The binder, an antibody Fv, covered a surface of two characters on the thioredoxin-like [2Fe-2S] ferredoxin from Eubacterium. One part was a helix lined with acidic side chains. The other was a largely nonpolar patch beside a strand whose backbone was open to hydrogen bonding.

Target sequence: MDHLQIEVCVCSACILKGAMDIIDSIESLGEVQDITGLQCSIEIKPVSCLGLPGHGKNSPIVRIGDNIIECATMETVMAHIMALA

Starting design: VH: DVQLQESGPSLVKPSQTLSLTCSVTGDSIANGKWSWIRKFPGNRLEYMGFVRNPEDIYYNPSLKSRISITRDTSKNQYYLDLNSVTTEDTATYYCANGRLVYWGQGTLVTVSA VL: DIVLTQSPATLSVTPGNSVSLSCRASQSIDVQLHWYQQKSHESPRLLIKYAPLSISGIPSRFSGSGSGTDFTLSINSVETEDFGMYFCQQSEEYPWTFGGGTKLEIK

Modelled complex:
Amino acid sequence: MDHLQIEVCVCSACILKGAMDIIDSIESLGEVQDITGLQCSIEIKPVSCLGLPGHGKNSPIVRIGDNIIECATMETVMAHIMALA
Amino acid sequence: DVQLQESGPSLVKPSQTLSLTCSVTGDSIANGKWSWIRKFPGNRLEYMGFVRNPEDIYYNPSLKSRISITRDTSKNQYYLDLNSVTTEDTATYYCANGRLVYWGQGTLVTVSA
Amino acid sequence: DIVLTQSPATLSVTPGNSVSLSCRASQSIDVQLHWYQQKSHESPRLLIKYAPLSISGIPSRFSGSGSGTDFTLSINSVETEDFGMYFCQQSEEYPWTFGGGTKLEIK
């Protein structure tokens, strides 16, 4: 896999529950990727909606490939990135 | 914090090559993408392209035959070369990081006989 | 290329009042729309990214909204330091493009 796209929902509920911190952290990771030893490029893609129920209660919502991460944190997102890269 | 600074001539004659340097401090240019943007008289902004590494470079098709963007990681600098300039290339040239968050202060380049 | 059309071209406002600036894209760009401020003799300053996302260090009176083709930058209670040019920029596809700008000036 040469390229890993990480979609982060930027609806109001997801922003309130920390989507911004996740976006900023992943953007920072992509800038030091060669130093971290990751074997693929990482691209963050904020999106208007992931088309899933559960915004609010399950926010923030992140998608990596076919994997949906609810109640996402930078730790859970990073764990999924490392598992796929 | 990341800082960018453009340097190069302020006056270039038509048909010559415009050559600019962007010096970067606070981050390594070996990481991420590094961009050039220009602003024409009349406030029109144009994205010119980026370099990430020799295998990952983008040039705006409007400039593709005339533009070259290169880097030197040992100096932490990247460069713009624009060939065969005309007076229509008169603009303020900015360097910026890949996400266009950090910008240099800009350098006005006038193309005039 | 994706064309971004900003309106109005000039906005005259009395400090303390609120304004909205429009950016319209020629095709859907989802939320890949960013707003910049540029004052005379300065470089552009990122105000808002990905349509609604705030930037650390930018006053909270700046906010963004929209998705798809219609986007708005709102400035609540304009201050004298806010006068200048405002540009939108899309990152949905290369070449990235900018709007023609809105000049915010004192009434």

All structures and outcomes here were predicted, and none came from measurement. Binder residues are marked HC (heavy chain) or LC (light chain) and numbered sequentially along each chain.

The first variant put proline in place of LC Tyr50, which rested against target Pro46. Predicted affinity fell steeply relative to the starting design, and no reliable pose emerged. Proline probably could not replace the broad aromatic surface, and it may also have distorted the loop.

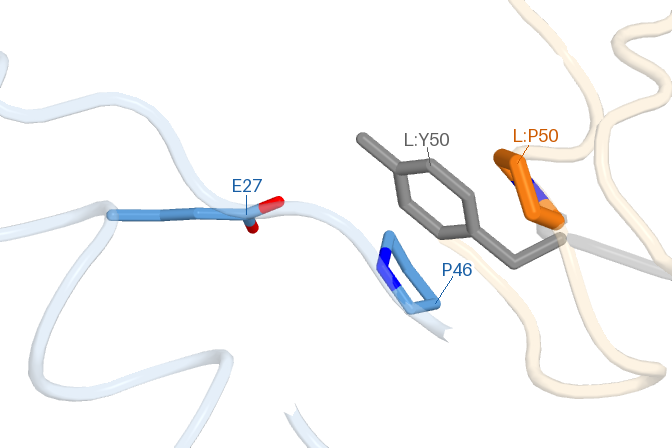
Proline (orange) in place of LC Tyr50 (gray), with target Glu27 and Pro46 (blue). In every panel, a dashed line is a polar contact in that particular model; a bond that most other predictions lack is treated as absent in the text.

Next came valine in place of HC Ala30, a CDR-H1 residue that grazed target Asp34. The swap was predicted to be tolerated, but was not kept. Valine made no lasting contact, so its extra bulk apparently went unused.

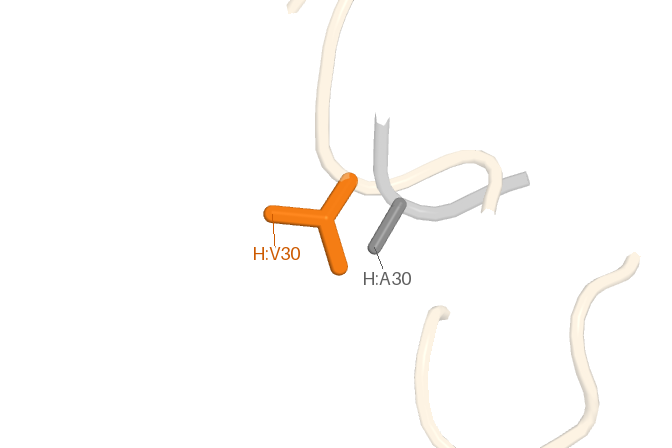
Valine in place of HC Ala30.

One variant combined asparagine in place of HC Arg99, aspartate in place of LC Tyr50 and proline in place of LC Ser54. On the target, the arginine had formed salt bridges with Glu27 and Glu31, the tyrosine had met Pro46, and the serine had brushed Met20. The combination was predicted to be severely damaging. It gave no trustworthy pose. Removing positive charge and adding negative charge near an acidic helix plausibly hurt, though the swaps could not be judged separately.

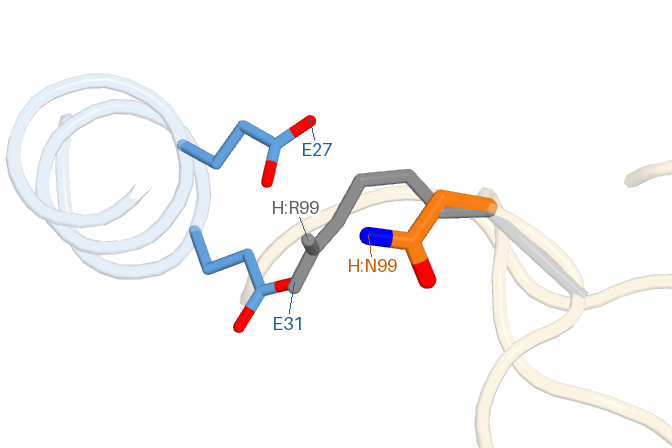
Asparagine in place of HC Arg99, overlaid on the earlier pose, with target Glu27 and Glu31.

Leucine in place of HC Ala30 again altered the faint contact with target Asp34. Predicted affinity held about level, and alanine stayed. Leucine only skimmed Asp34, while neighboring HC Asn31 lost its packing against target Val32 at no evident cost.

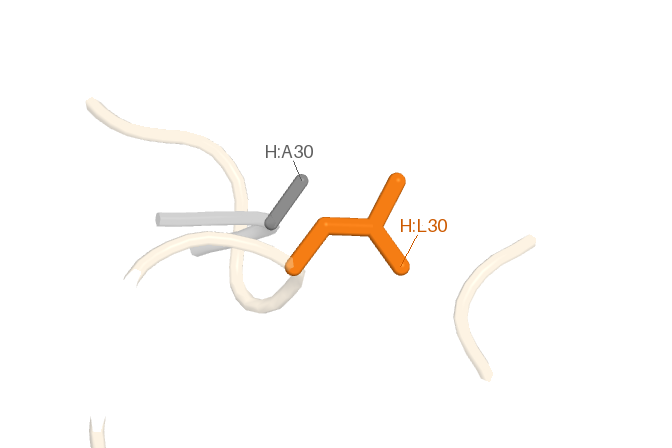
Leucine in place of HC Ala30.

In the same loop, glutamine went in place of HC Asp27, which had no steady partner. Predicted affinity rose, and this variant became the current lead. Glutamine lay against target Glu31, probably because a longer, neutral side chain could approach a carboxylate that would repel aspartate.

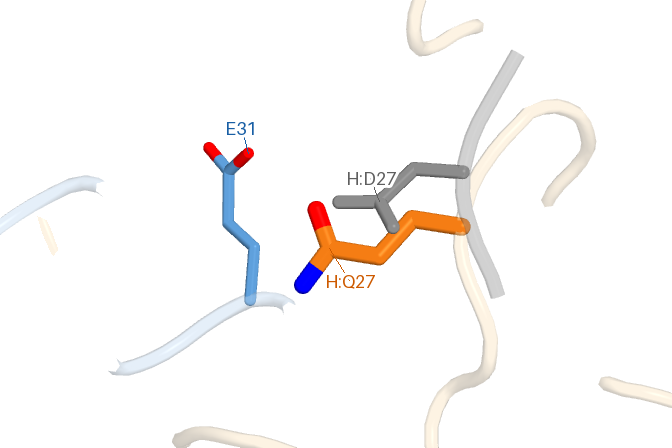
Glutamine in place of HC Asp27, with target Glu31.

The current lead then received serine in place of HC Ala30, alanine in place of HC Val101 and leucine in place of LC Tyr94. None of the old residues consistently touched the target in that design. The set was predicted to be advantageous, and all three swaps were carried forward. Serine grazed target Asp34 and the others made no steady contact, which left the gain unexplained.

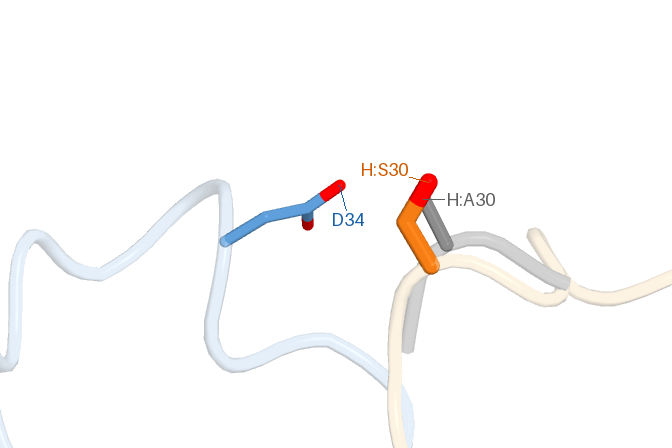
Serine in place of HC Ala30, with target Asp34.

Tyrosine in place of HC Arg99 changed the CDR-H3 residue that paired with target Glu27 and Glu31. Predicted affinity fell. The ring packed against target Glu27 and Ile44, but both salt bridges were gone, suggesting that charge was worth more here than added packing.

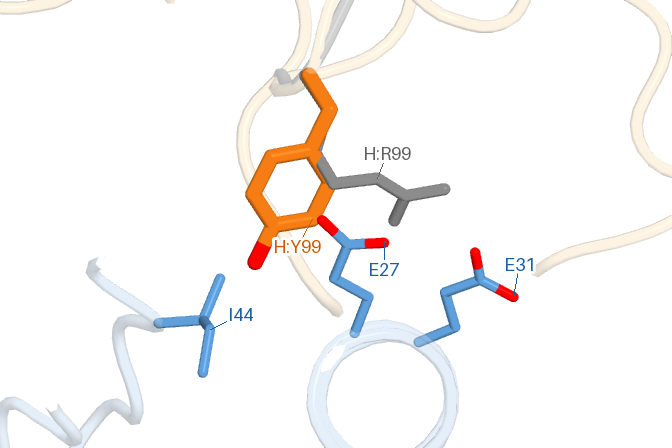
Tyrosine in place of HC Arg99, with target Glu27, Glu31 and Ile44.

Another variant carried leucine in place of LC Asp30, methionine in place of LC Lys49 and leucine in place of LC Glu92. On the target, the aspartate had hydrogen-bonded to Ser48, the framework lysine had formed salt bridges with Asp24 and Glu27, and the glutamate had just reached Lys45. Predicted affinity fell sharply, with no dependable pose. Nonpolar side chains cannot reproduce those polar bonds, a likely explanation, although no single swap was isolated.

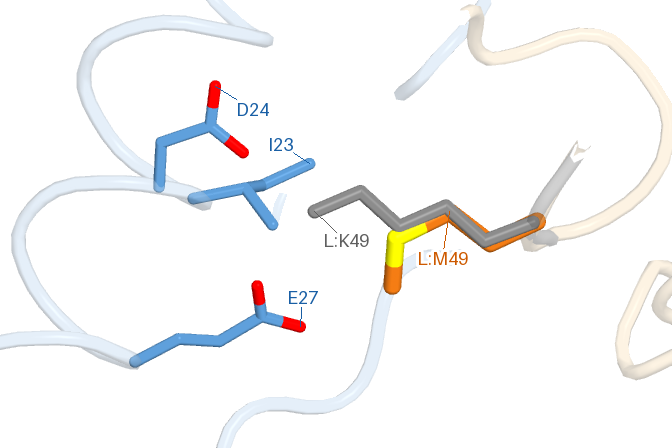
Methionine in place of LC Lys49, overlaid on the earlier pose, with target Ile23, Asp24 and Glu27.

Histidine was tried in place of HC Gln27, which leaned on target Glu31. This swap was predicted to be damaging. Histidine packed against the same residue, so the contacts did not explain the difference. Its rigid ring may have fitted less comfortably than the flexible glutamine.

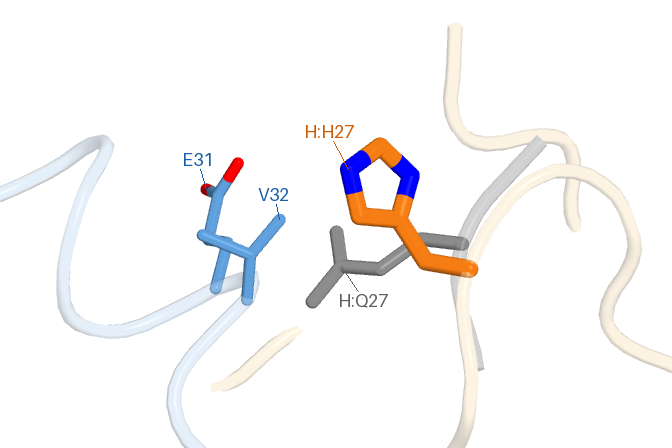
Histidine in place of HC Gln27, with target Glu31 and Val32.

Glutamate in place of LC Leu53 altered a CDR-L2 side chain nestled among target Val10, Ile15 and Met20. A large fall in predicted affinity followed, and the binder could not be placed with confidence. A carboxylate in that nonpolar patch would probably have shed water without gaining a compensating partner.

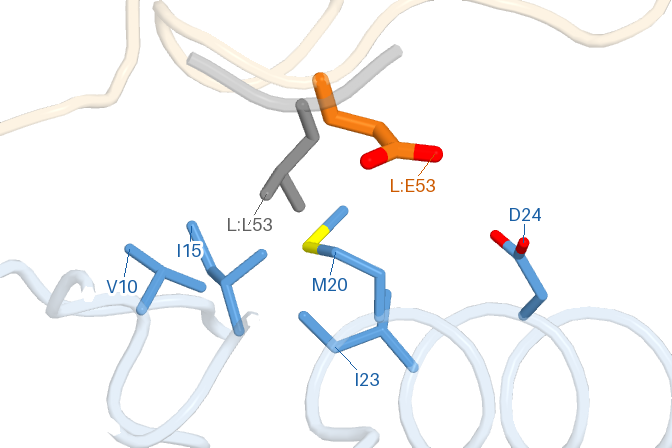
Glutamate in place of LC Leu53, with target Val10, Ile15, Met20, Ile23 and Asp24.

Aspartate in place of HC Gln27 returned the starting residue to the position touching target Glu31. Against the current lead, it was predicted to be strongly damaging. Aspartate scarcely reached Glu31, and HC Asn31 lost a hydrogen bond to the backbone of target Gln33. Repulsion between the acids may have unsettled the loop.

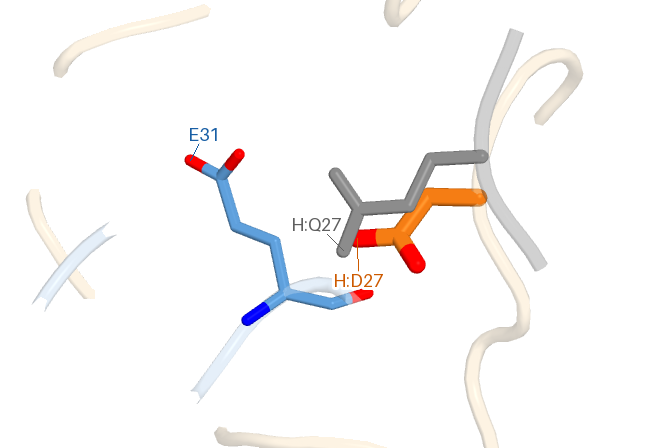
Aspartate in place of HC Gln27, with target Glu31.

In CDR-L1, asparagine went in place of LC Val31, which sat against target Val10, Val47 and Ser48. Predicted affinity fell far below that of the current lead. No convincing pose remained. The two side chains are similar in size, so a polar amide facing the target's valines was the likelier problem.

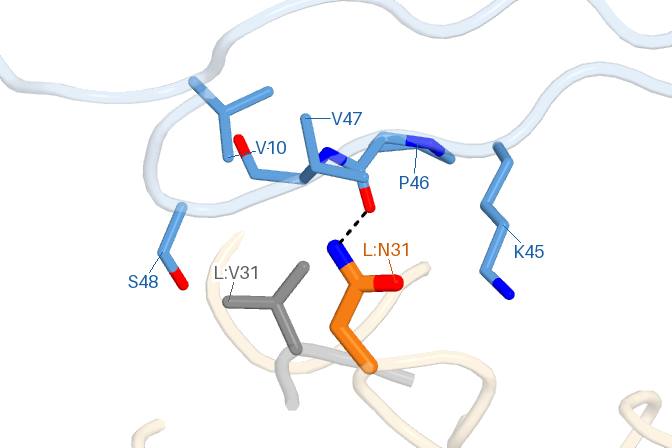
Asparagine in place of LC Val31, with target Val10, Lys45, Pro46, Val47 and Ser48.

Leucine in place of HC Ser30 revisited the position bordering target Asp34. Predicted affinity was essentially unchanged, and serine was retained. Leucine also brushed Asp34, while HC Asn31 gained packing against target Gln33 and HC Arg52 gained a hydrogen bond to target Ser41. Extra contacts thus did not guarantee a gain, and this position seemed too peripheral to be selective.

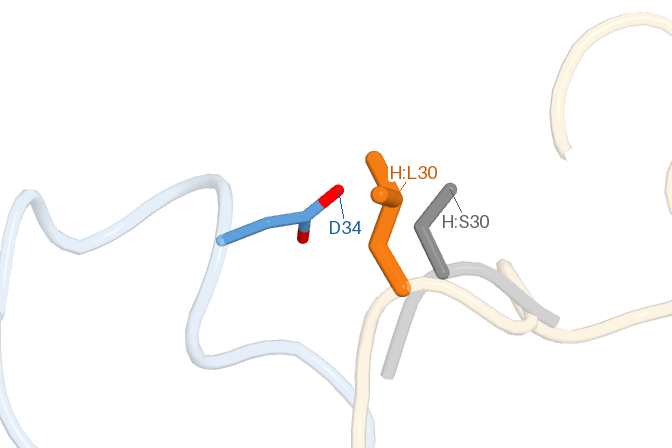
Leucine in place of HC Ser30, with target Asp34.

The following variant had proline in place of HC Ser28, another light contact with target Asp34. It was predicted to be damaging. Proline made no steady contact, and HC Asn31 lost its packing against target Val32 and its hydrogen bonds to the backbone of target Gln33 and Asp34. Proline's restricted geometry probably reshaped the loop.

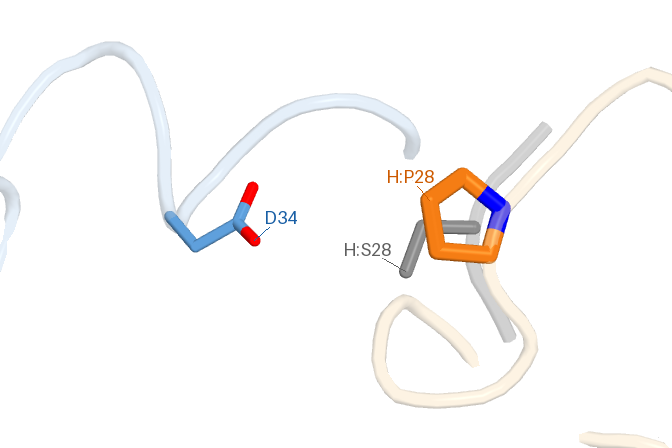
Proline in place of HC Ser28, with target Asp34.

Methionine in place of LC Tyr50 offered target Pro46 a different partner. Predicted affinity fell heavily, leaving no credible pose. Since methionine lacks proline's backbone constraints, the two single swaps here together suggested a need for tyrosine itself, whose flat ring can stack against a proline.

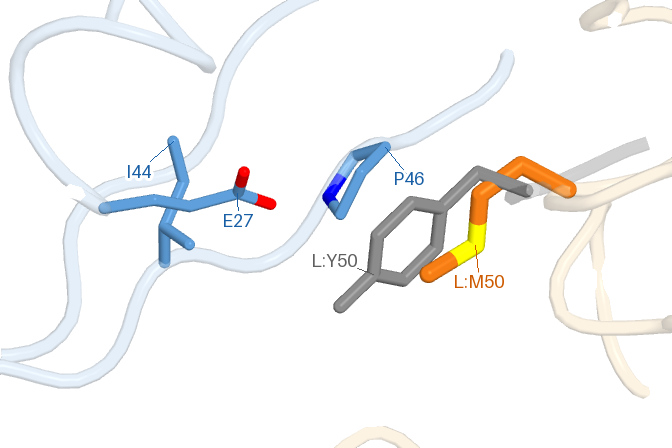
Methionine in place of LC Tyr50, with target Glu27, Ile44 and Pro46.

Aspartate in place of HC Gln27 then appeared alongside arginine in place of HC Lys33 and asparagine in place of LC Gln32. HC Gln27 had touched target Glu31, the lysine had no steady partner, and LC Gln32 had hydrogen-bonded to the backbone of target Pro46. The trio was predicted to be highly damaging, and its pose was uncertain. The aspartate had already caused a large loss alone, so little could be inferred about the other two.

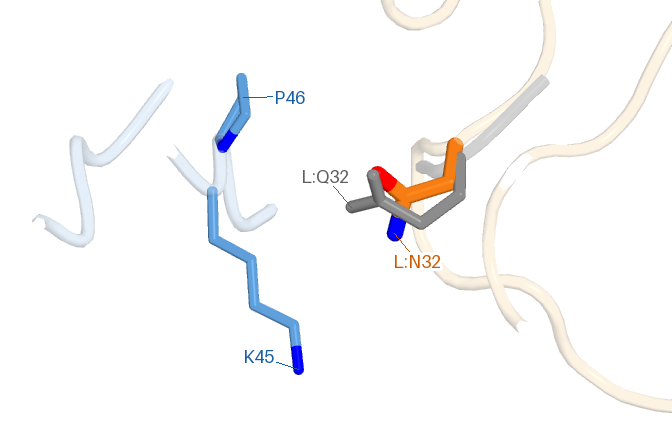
Asparagine in place of LC Gln32, with target Lys45 and Pro46.

Glycine went in place of HC Ser28, at the fringe of target Asp34. Predicted affinity fell. The faint contact vanished, and HC Asn31 again lost its hold on target Val32 and the backbone of target Gln33. With flexible glycine and rigid proline causing similar losses, serine appeared to help position HC Asn31.

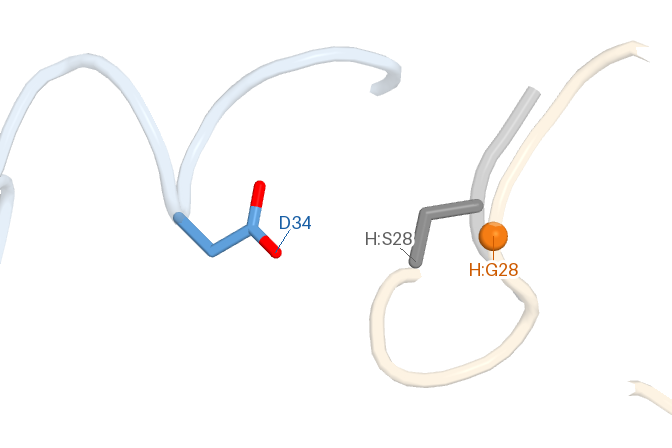
Glycine in place of HC Ser28, with target Asp34.

Leucine in place of LC Pro52 changed a CDR-L2 contact with target Ile15. The swap was predicted to be advantageous and was kept. Leucine met the same residue, so no new partner accounted for the gain. It may have covered the nonpolar patch more fully or let the loop relax.

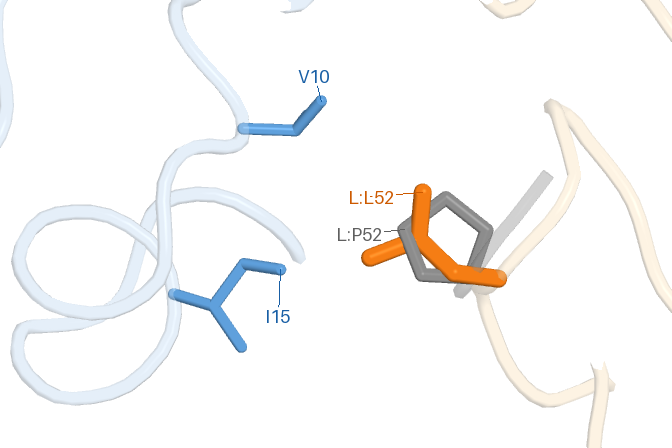
Leucine in place of LC Pro52, with target Val10 and Ile15.

That variant was the best overall, carrying HC Gln27, HC Ser30, HC Ala101, LC Leu52 and LC Leu94. Its predicted affinity was far above that of the start, and its interface was modelled with moderate confidence.

Final design: VH: DVQLQESGPSLVKPSQTLSLTCSVTGQSISNGKWSWIRKFPGNRLEYMGFVRNPEDIYYNPSLKSRISITRDTSKNQYYLDLNSVTTEDTATYYCANGRLAYWGQGTLVTVSA VL: DIVLTQSPATLSVTPGNSVSLSCRASQSIDVQLHWYQQKSHESPRLLIKYALLSISGIPSRFSGSGSGTDFTLSINSVETEDFGMYFCQQSEELPWTFGGGTKLEIK

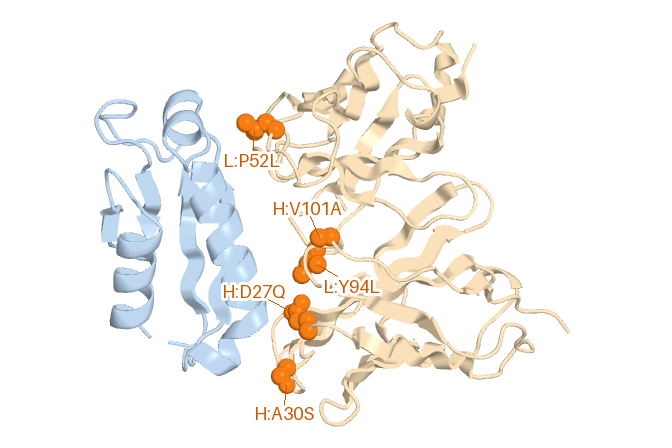
The final complex, with the target pale blue, the binder pale orange and side chains that differ from the start as orange spheres.

Over the target's nonpolar patch, the predictions favored aliphatic side chains at LC Val31, LC Leu52 and LC Leu53, with the aromatic LC Tyr50 against target Pro46. LC Asp30 and LC Gln32 added hydrogen bonds to the nearby target backbone, though neither was tested alone.

Along the acidic helix, they favored positive charge at HC Arg99 and a neutral, flexible amide at HC Gln27. LC Lys49 also paired with that helix, and in the final model HC Lys33 and HC Arg52 formed salt bridges with target Glu43, although their separate contributions were unknown. HC Asn31 gripped the helix backbone, apparently supported by HC Ser28, whereas HC position 30 accepted several side chains.

The predictions argued against an acid facing target Glu31, polar or charged groups in the nonpolar patch, removal of the HC Arg99 charge or the LC Tyr50 ring, and proline or glycine in place of HC Ser28.